The target was a YhbY family RNA-binding protein from Tissierellia bacterium, possibly a single domain of it.

Target sequence: MISGKDRSYLKGLAHNLQPLLHIGKNGLSESFYAEADKILDDHELVKFAILDAADLKAKPTANQVAEALEAEFIQAVGKKFVLYRRSRTLSAADRIRLP

Starting antibody Fv, numbered sequentially along each chain: VH: EVQLQESGPSLVKPSQTLSLTCSVTGDSVTSRSWSWIRKFPGNKLEYMGYISYSGSTYYHPSLKSRISITRDTSKNQYYLQLNSVTTEDTATYYCASSRGDVWGAGTTVTVSS VL: DIVLTQSPATLSVTPGDSVSLSCRASQSVQALLHWYQQKSHESPRLLIKYISARESGIPSRFSGSGSGTDFTLSINSVETEDFGMYFCQQIYIKSRTFGGGTKLEIK

Co-folded model of the target and the binder:
């Protein structure tokens, strides 16, 4: 679990993010996890959107995805959630610097 | 490149505490979640637990009263403690990233009088 | 807890054969199923993540399929380097249970 200061900083960065992944009627599919894993390595801080057709609740879904991807849960608001994971592929200069 | 190396005793007496160290090189111990896994005689794998990059832990319920996983960020290491061992704890112990993409070489621990 | 049952326990084949290894979960693990290879005297090696996503460096002769409770690892044209143990692992719940393994051995 990241510090409260780090979490607040990341919440601030996430405010204006657009969702990079959508969870639709196929739910948490193999293609979703494979793509989410890659996108977390590329961006570190990622907003997800749950479409109505998925019939999933935001907070339980966010926690399950975070556990599976070794990511930190940052926030869930409405049908969106934000995860953070330090990239294993980006250089230190390209990674988000936590306060 | 990330590398993991287990160290500790190869022989522990029943009722004692097994203590193992995993040394992490090529990355910070705080950058990932790290696991302990063991392989029993007969090729059965058991997931023992993890320490997340934030320091939160999970322990398998069958071990919860006996297991502790900790870390030392200054030494870039994480640790397994298993209390009150019996001969049934004889196994090869692995440290690994929790994603399973990096594993140590394993260390064989025999519990015997 | 979730039990993963792998079958067969042992599979004896000649290099060049194509094989399928089964993993069945006692309850749905959704897409959260990984496959590992472990050769004699080596550490486990991650082969396949999330049912079907090959880990970097894994040959294309390895593929995964399935859903929910029934999963398959396929090896198209087994090579001599492929003999060893194969394990499935669920990561759906925190216990992260492994299957009992399938030994792939030379006939």
């Amino acid at each position: 679990m990241i510090s409260g200061k780090d979490r607040s900083y990341l919440k601030g960065l996430a405010h204006n993010l657009q969702p990079l992944l959508h969870i639709g009627k196929n739910g948490l599919s193999e293609s979703f996890y494979a793509e989410a894993d890659k996108i977390l390595d590329d961006h570190e801080l990622v907003k997800f959107a749950i479409l109505d057709a998925a019939d999933l609740k935001a907070k339980p879904t966010a926690n399950q995805v975070a556990e599976a991807l070794e990511a930190e849960f940052i926030q869930a608001v409405g049908k969106k959630f934000v995860l953070y994971r330090r990239s294993r592929t980006l250089s230190a200069a390209d990674r988000i610097r936590l306060p | 490149e990330v590398q993991l190396q287990e160290s500790g005793p190869s022989l522990v007496k029943p009722s004692q505490t097994l203590s193992l160290t995993c040394s992490v090189t090529g990355d910070s111990v705080t950058s990932r979640s790290w696991s302990w896994i063991r392989k029993f005689p007969g090729n059965k794998l058991e997931y023992m637990g993890y320490i997340s990059y934030s320091g939160s832990t999970y322990y398998h319920p069958s071990l919860k009263s006996r297991i502790s996983i900790t870390r030392d960020t200054s030494k870039n290491q994480y640790y397994l403690q298993l209390n009150s061992v019996t001969t049934e704890d004889t196994a090869t112990y692995y440290c690994a990233s929790s994603r399973g993409d990096v594993w140590g070489a394993g260390t064989t621990v025999t519990v015997s009088s | 807890d979730i039990v993963l049952t792998q079958s067969p326990a042992t599979l004896s084949v000649t290099p060049g054969d194509s094989v399928s290894l089964s993993c069945r979960a006692s309850q749905s693990v959704q897409a959260l199923l990984h496959w590992y290879q472990q050769k004699s005297h080596e550490s486990p090696r991650l082969l396949i993540k999330y049912i079907s996503a090959r880990e970097s460096g894994i040959p294309s002769r390895f593929s995964g399929s399935g859903s929910g409770t029934d999963f398959t690892l396929s090896i198209n044209s087994v090579e001599t380097e492929d003999f060893g143990m194969y394990f499935c692992q669920q990561i759906y719940i925190k216990s992260r249970t492994f299957g009992g393994g399938t030994k792939l051995e030379i006939k």

All structures and outcomes below are predictions, not measurements, and real binding may differ.

## Variant 1

VL p.Ile51Val/VL p.Tyr92Pro was strongly disfavored by the calculation relative to the starting design, which served as the reference. Ile51 in CDR-L2 had packed against target Glu30, while Tyr92 in CDR-L3 only grazed target Gln64. The variant could not be placed reliably on the target. Valine may have weakened the packing, or proline may have distorted its loop.

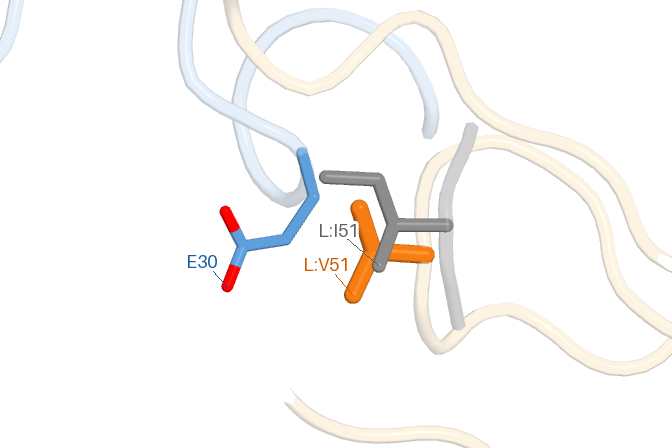
VL p.Ile51Val near target Glu30, with the old side chain gray, the new one orange and target residues blue. Here and below, any dashes link polar atoms that lie close in one sampled model; only those that persist from model to model count as bonds in the text.

## Variant 2

VH p.Ser54Ala was predicted to be tolerated but was not retained. In CDR-H2, serine had packed against target Met1 and hydrogen-bonded to its backbone. Alanine, lacking the hydroxyl, kept only a marginal contact, and VL Tyr50 lost its packing on target Asp37. The hydrogen bond therefore appeared dispensable.

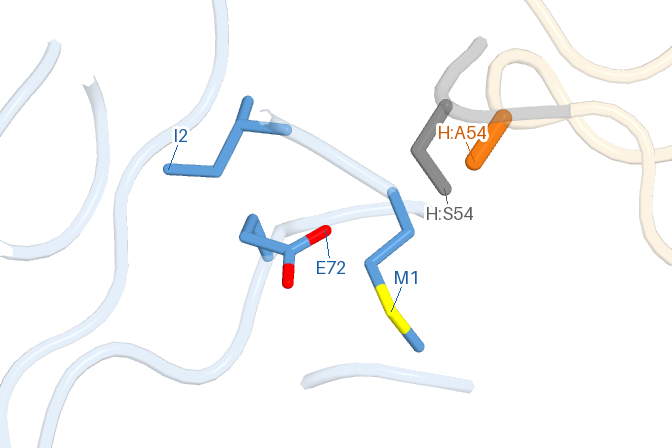
VH p.Ser54Ala with target Met1, Ile2 and Glu72.

## Variant 3

VH p.Arg99Trp/VL p.Ala31Asn was predicted to be severely damaging. Arg99 in CDR-H3 had formed a salt bridge with target Asp37 and a backbone hydrogen bond to target Glu70, despite lying near target Arg85 and Arg88. Ala31 in CDR-L1 had rested against target Ser29, Glu30 and Tyr33. No dependable binding mode remained, possibly through loss of the charge pair or crowding by either new side chain.

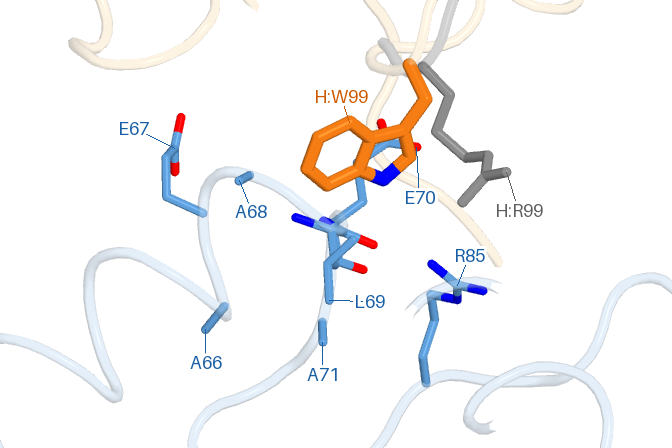
VH p.Arg99Trp superposed on the reference pose, with target Ala66 to Ala71 and Arg85.

## Variant 4

The calculation strongly disfavored VL p.Gln30Leu/VL p.Leu32Phe. In CDR-L1, Gln30 had hydrogen-bonded to target Gln64, and Leu32 had packed against the helical target residues Tyr33 and Ala68. The variant's position on the target was uncertain. Leucine could not replace the polar contact and phenylalanine may have been too bulky, but neither mutation was tested alone.

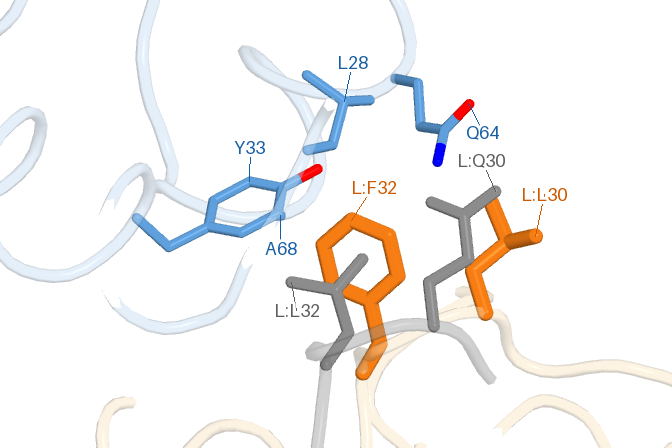
VL p.Gln30Leu/VL p.Leu32Phe with target Leu28, Tyr33, Gln64 and Ala68.

## Variant 5

VH p.Ser98Ala was predicted to be neutral, and the reference was unchanged. Both serine and alanine at this CDR-H3 position made only slight contact with target Glu70, suggesting that the hydroxyl contributed little.

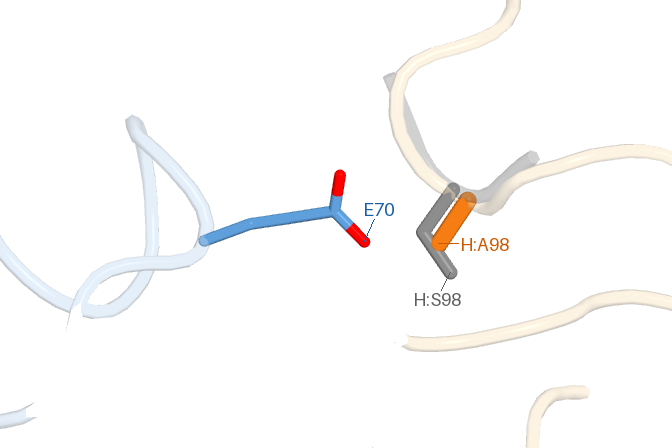
VH p.Ser98Ala beside target Glu70.

## Variant 6

VH p.Tyr53Phe was predicted to be tolerated, without displacing the reference. Tyr53 in CDR-H2 had packed against and hydrogen-bonded to Glu72 on a target strand. Phenylalanine kept only the packing, so the ring seemed sufficient.

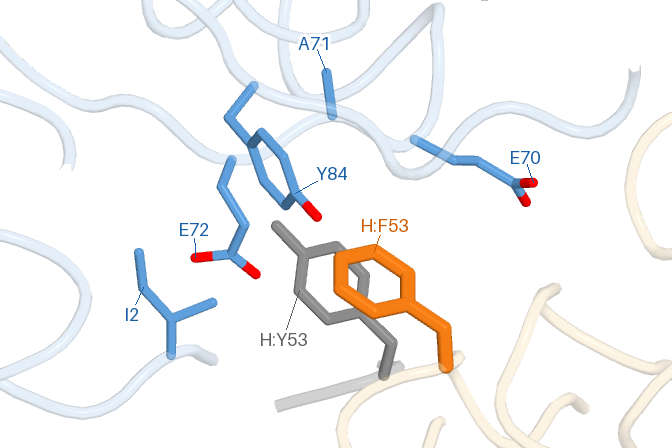
VH p.Tyr53Phe with target Ile2, Glu70, Ala71, Glu72 and Tyr84.

## Variant 7

VH p.Arg32Gln was favored by the calculation and became the reference. Arg32 in CDR-H1 had pressed against target Arg88, bringing like charges together. Glutamine kept the packing and added a hydrogen bond to Arg88, probably replacing repulsion with attraction. Elsewhere, VH Arg99 gained a salt bridge to target Asp41 and VL Tyr50 a hydrogen bond to target Asp37, while VL Ala31 lost its packing on target Ser29.

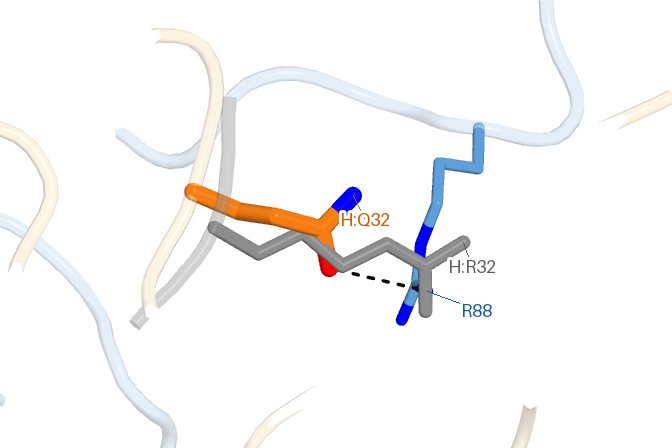
VH p.Arg32Gln beside target Arg88.

## Variant 8

VH p.Ser31Gly/VL p.Ala31Gly was predicted to be damaging and was discarded. VH Ser31 had brushed target Arg86, whereas glycine made no consistent contact. In VL, removing the methyl group nearly abolished packing on target Glu30. Hydrogen bonds from VL Tyr50 to target Asp37 and from VL Ser52 to target Glu30 also disappeared. Reduced packing or greater CDR1 flexibility in either chain could have been responsible.

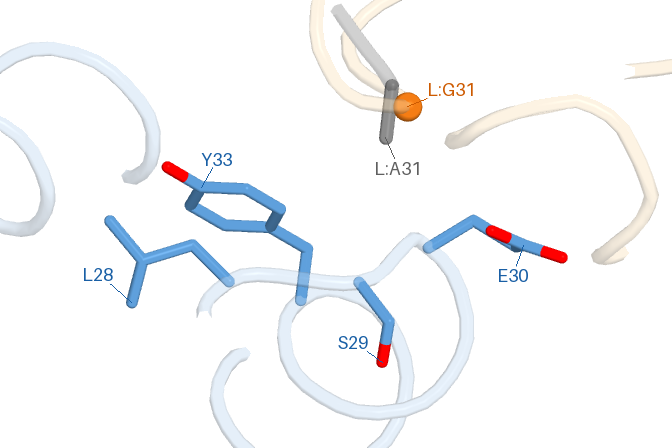
VL p.Ala31Gly with target Leu28, Ser29, Glu30 and Tyr33.

## Variant 9

The calculation was indifferent to VH p.Val102Asp, which was not kept. Val102 in CDR-H3 had lain just within reach of target Arg88. Aspartate offered a complementary charge but made no lasting target contact, so a nearby arginine did not guarantee a salt bridge.

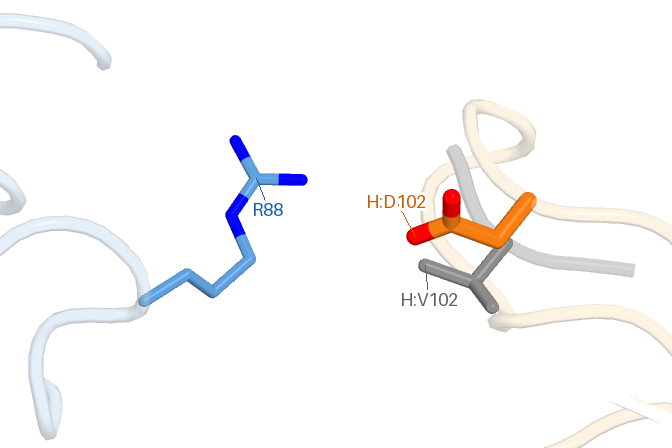
VH p.Val102Asp and target Arg88.

## Variant 10

VH p.Ser33Pro/VL p.Tyr50Asp was heavily disfavored by the calculation. Ser33 in CDR-H1 had hydrogen-bonded to target Glu70. Tyr50 in CDR-L2 had covered target Tyr33, Ala34, Asp37 and Leu69, with a hydrogen bond to Asp37. No credible complex was predicted. Aspartate removed the ring and introduced negative charge at an acidic helix, while proline removed a hydroxyl and constrained the backbone. Either could have explained the result.

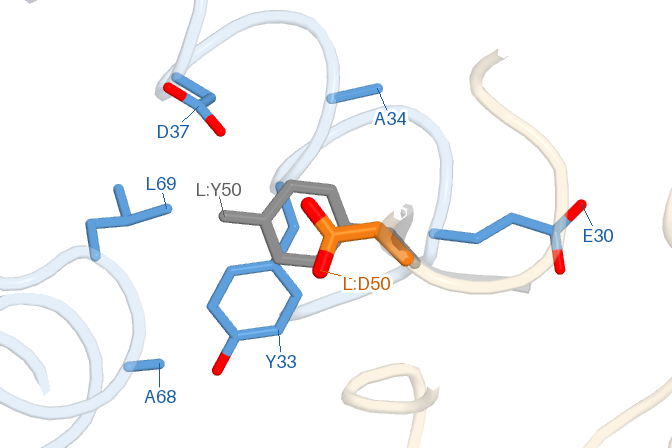
VL p.Tyr50Asp superposed on the reference pose, with target Glu30, Tyr33, Ala34, Asp37, Ala68 and Leu69.

## Variant 11

VH p.Ser54Thr/VH p.Val102Thr was predicted to be tolerated and left the reference in place. Thr54 preserved serine's packing and backbone hydrogen bond at target Met1, while Thr102 lost valine's faint contact with target Arg88. VH Gln32 also lost its hydrogen bond to Arg88, and VL Lys49 came near that like charge, without an evident net cost.

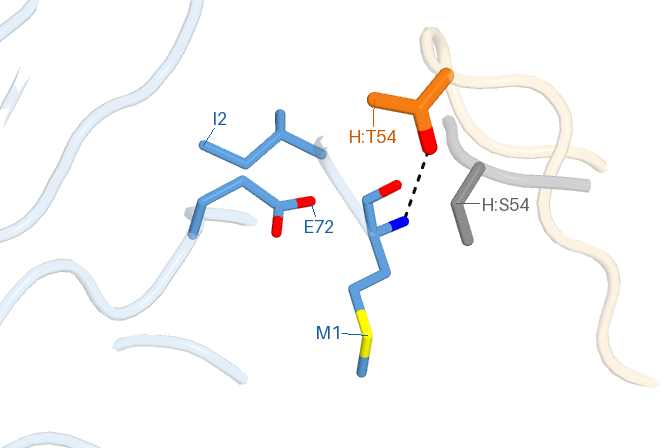
VH p.Ser54Thr with target Met1, Ile2 and Glu72.

## Variant 12

VH p.Asp27Pro had no clear predicted effect and was not carried forward. Asp27 in CDR-H1 had formed a salt bridge with target Arg86, whereas proline made no persistent contact. The contacts did not explain why this loss cost so little.

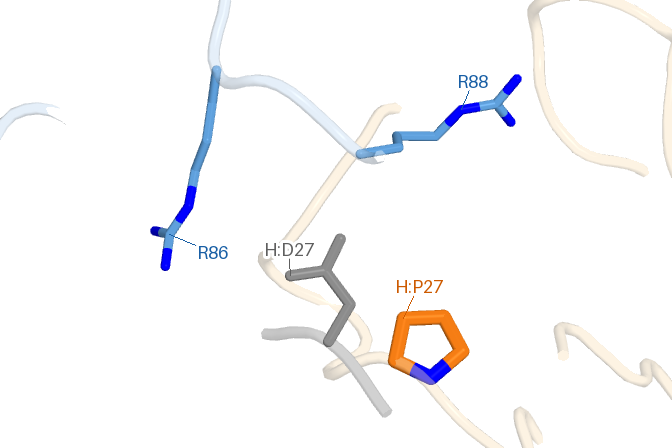
VH p.Asp27Pro with target Arg86 and Arg88.

## Variant 13

For VH p.Ser97Trp/VL p.Tyr50Asn, the predicted effect was severely damaging. Ser97 in CDR-H3 had scarcely reached target Arg88, while Tyr50 had packed across the target helices and hydrogen-bonded to target Asp37. The variant had no well-defined placement. Since asparagine is uncharged, this result and variant 10 were both consistent with a need for the ring, although the bulky Trp97 could also have disrupted the interface.

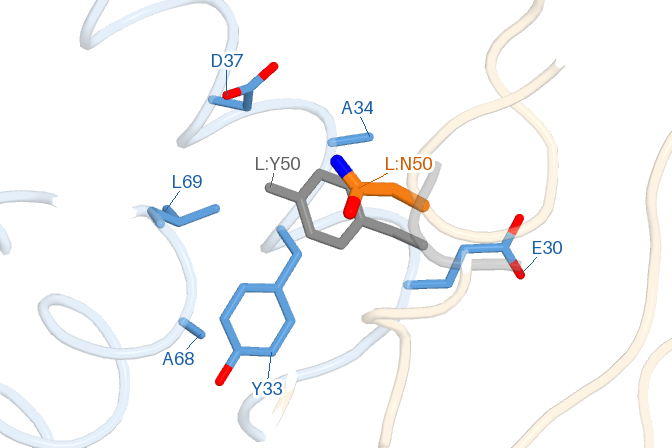
VL p.Tyr50Asn with target Glu30, Tyr33, Ala34, Asp37, Ala68 and Leu69.

## Variant 14

VH p.Tyr53Phe/VL p.Ala31Pro was predicted to be neutral and was not adopted. The VH ring shifted its packing from target Met1 to target Ala71 and Glu72. VL Pro31 extended alanine's contact with target Glu30 to Ser29 and Tyr33. A compact ring thus appeared to fit in CDR-L1, although broader contact brought no overall gain.

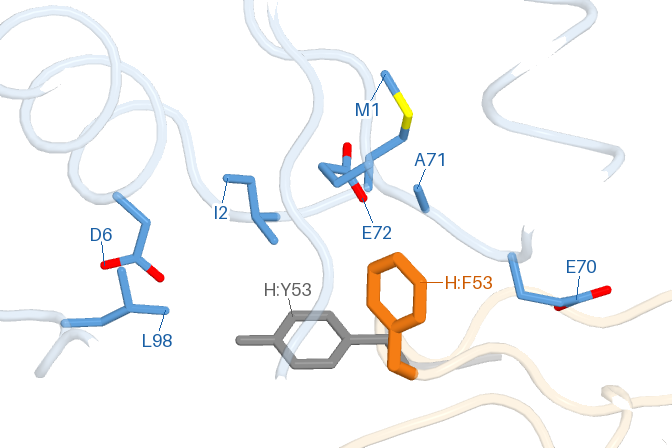
VH p.Tyr53Phe with target Met1, Ile2, Asp6, Glu70, Ala71, Glu72 and Leu98.

## Variant 15

VH p.Tyr53Phe/VH p.Ser54Thr was predicted to be advantageous and became the reference. Phe53 packed against target Glu72 instead of Met1. Thr54 kept the packing and backbone hydrogen bond at target Met1 and also reached target Ile2, while VL Tyr50 gained packing on target Glu30. Each mutation had appeared in neutral variants, so the benefit may have depended on the neighboring ring and branched side chain fitting together.

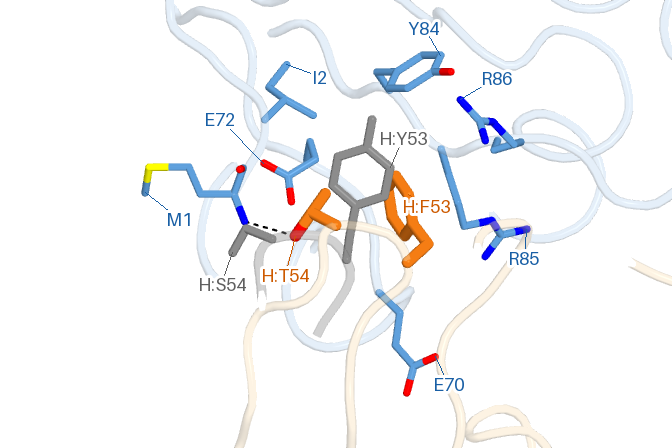
VH p.Tyr53Phe/VH p.Ser54Thr with target Met1, Ile2, Glu70, Glu72, Tyr84, Arg85 and Arg86.

## Variant 16

The calculation favored VH p.Ser31Ile, which was carried forward as the reference. Serine in CDR-H1 had packed only against target Arg86, whereas isoleucine also reached target Ser87, Arg88 and Arg95. VH Thr30 gained backbone and side-chain hydrogen bonds to Arg86, and VH Phe53 gained packing against it. Arginine side chains have long aliphatic segments, which probably explained why a hydrophobic residue suited this charged loop.

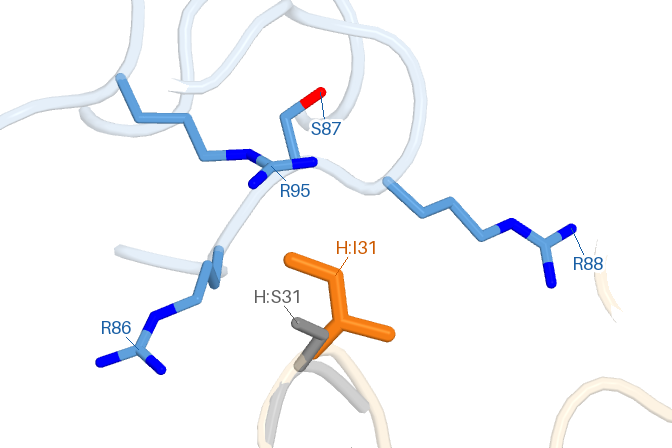
VH p.Ser31Ile with target Arg86, Ser87, Arg88 and Arg95.

## Variant 17

VL p.Tyr50Trp was predicted to be tolerated but was not retained. Like tyrosine, tryptophan packed against target Glu30, Tyr33, Ala34, Asp37 and Leu69. The hydrogen bond to Asp37 was lost, as was that residue's salt bridge with VH Arg99. Aromatic coverage therefore seemed more important than the hydroxyl.

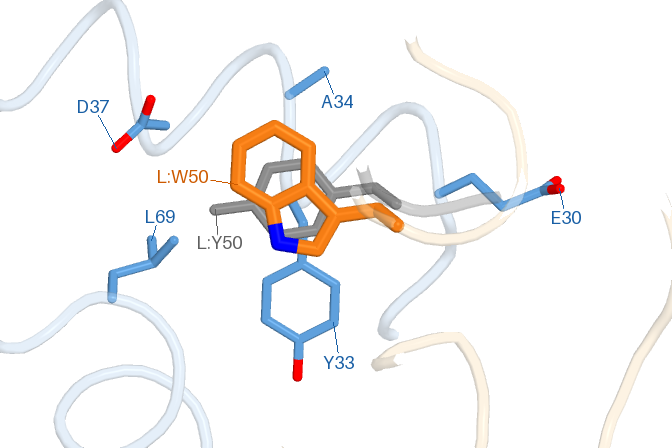
VL p.Tyr50Trp with target Glu30, Tyr33, Ala34, Asp37 and Leu69.

## Final design and target preferences

Variant 16 was the best design overall. It carried VH p.Ser31Ile/VH p.Arg32Gln/VH p.Tyr53Phe/VH p.Ser54Thr, had a confidently modelled interface and was strongly favored over the starting design by the calculation.

Final sequence: VH: EVQLQESGPSLVKPSQTLSLTCSVTGDSVTIQSWSWIRKFPGNKLEYMGYISFTGSTYYHPSLKSRISITRDTSKNQYYLQLNSVTTEDTATYYCASSRGDVWGAGTTVTVSS VL: DIVLTQSPATLSVTPGDSVSLSCRASQSVQALLHWYQQKSHESPRLLIKYISARESGIPSRFSGSGSGTDFTLSINSVETEDFGMYFCQQIYIKSRTFGGGTKLEIK

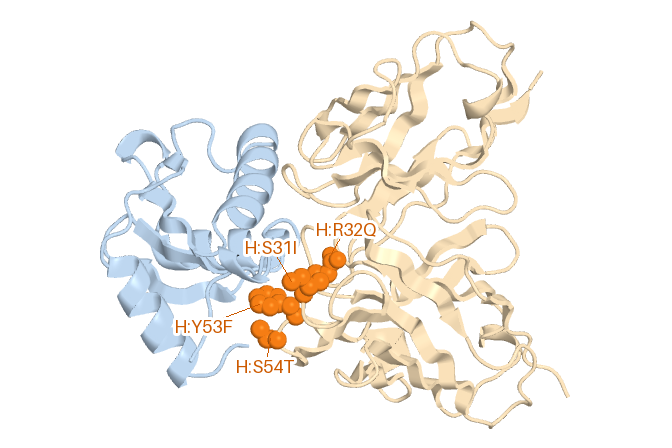
The final complex, with the target pale blue, the binder pale orange and side chains differing from the start as orange spheres.

Against the target's arginine-rich loop, the predictions favored a branched hydrophobic residue at VH 31 and a neutral hydrogen-bonding residue at VH 32. Near the target's N-terminus and Glu72, they favored VH Phe53 together with Thr54. On the target helices, they supported a large aromatic residue at VL 50 and compact packing by alanine or proline at VL 31, with VL Leu32 and Ile51 retained nearby.

Complementary charges completed the modelled interface. VH Arg99 paired with target Asp37 and Asp41, VL Lys49 with target Asp37, VL Arg96 with target Glu70, VH Asp101 with target Arg88, and VH Asp27 with target Arg95.

The predictions argued most directly against a positive charge at VH 32, facing target Arg88. Small polar residues at VL 50, glycine at position 31 of either chain, tryptophan at VH 97 or 99, proline at VH 33 or VL 92, and a bulkier VL 32 also appeared best avoided, although each was tested only alongside another mutation.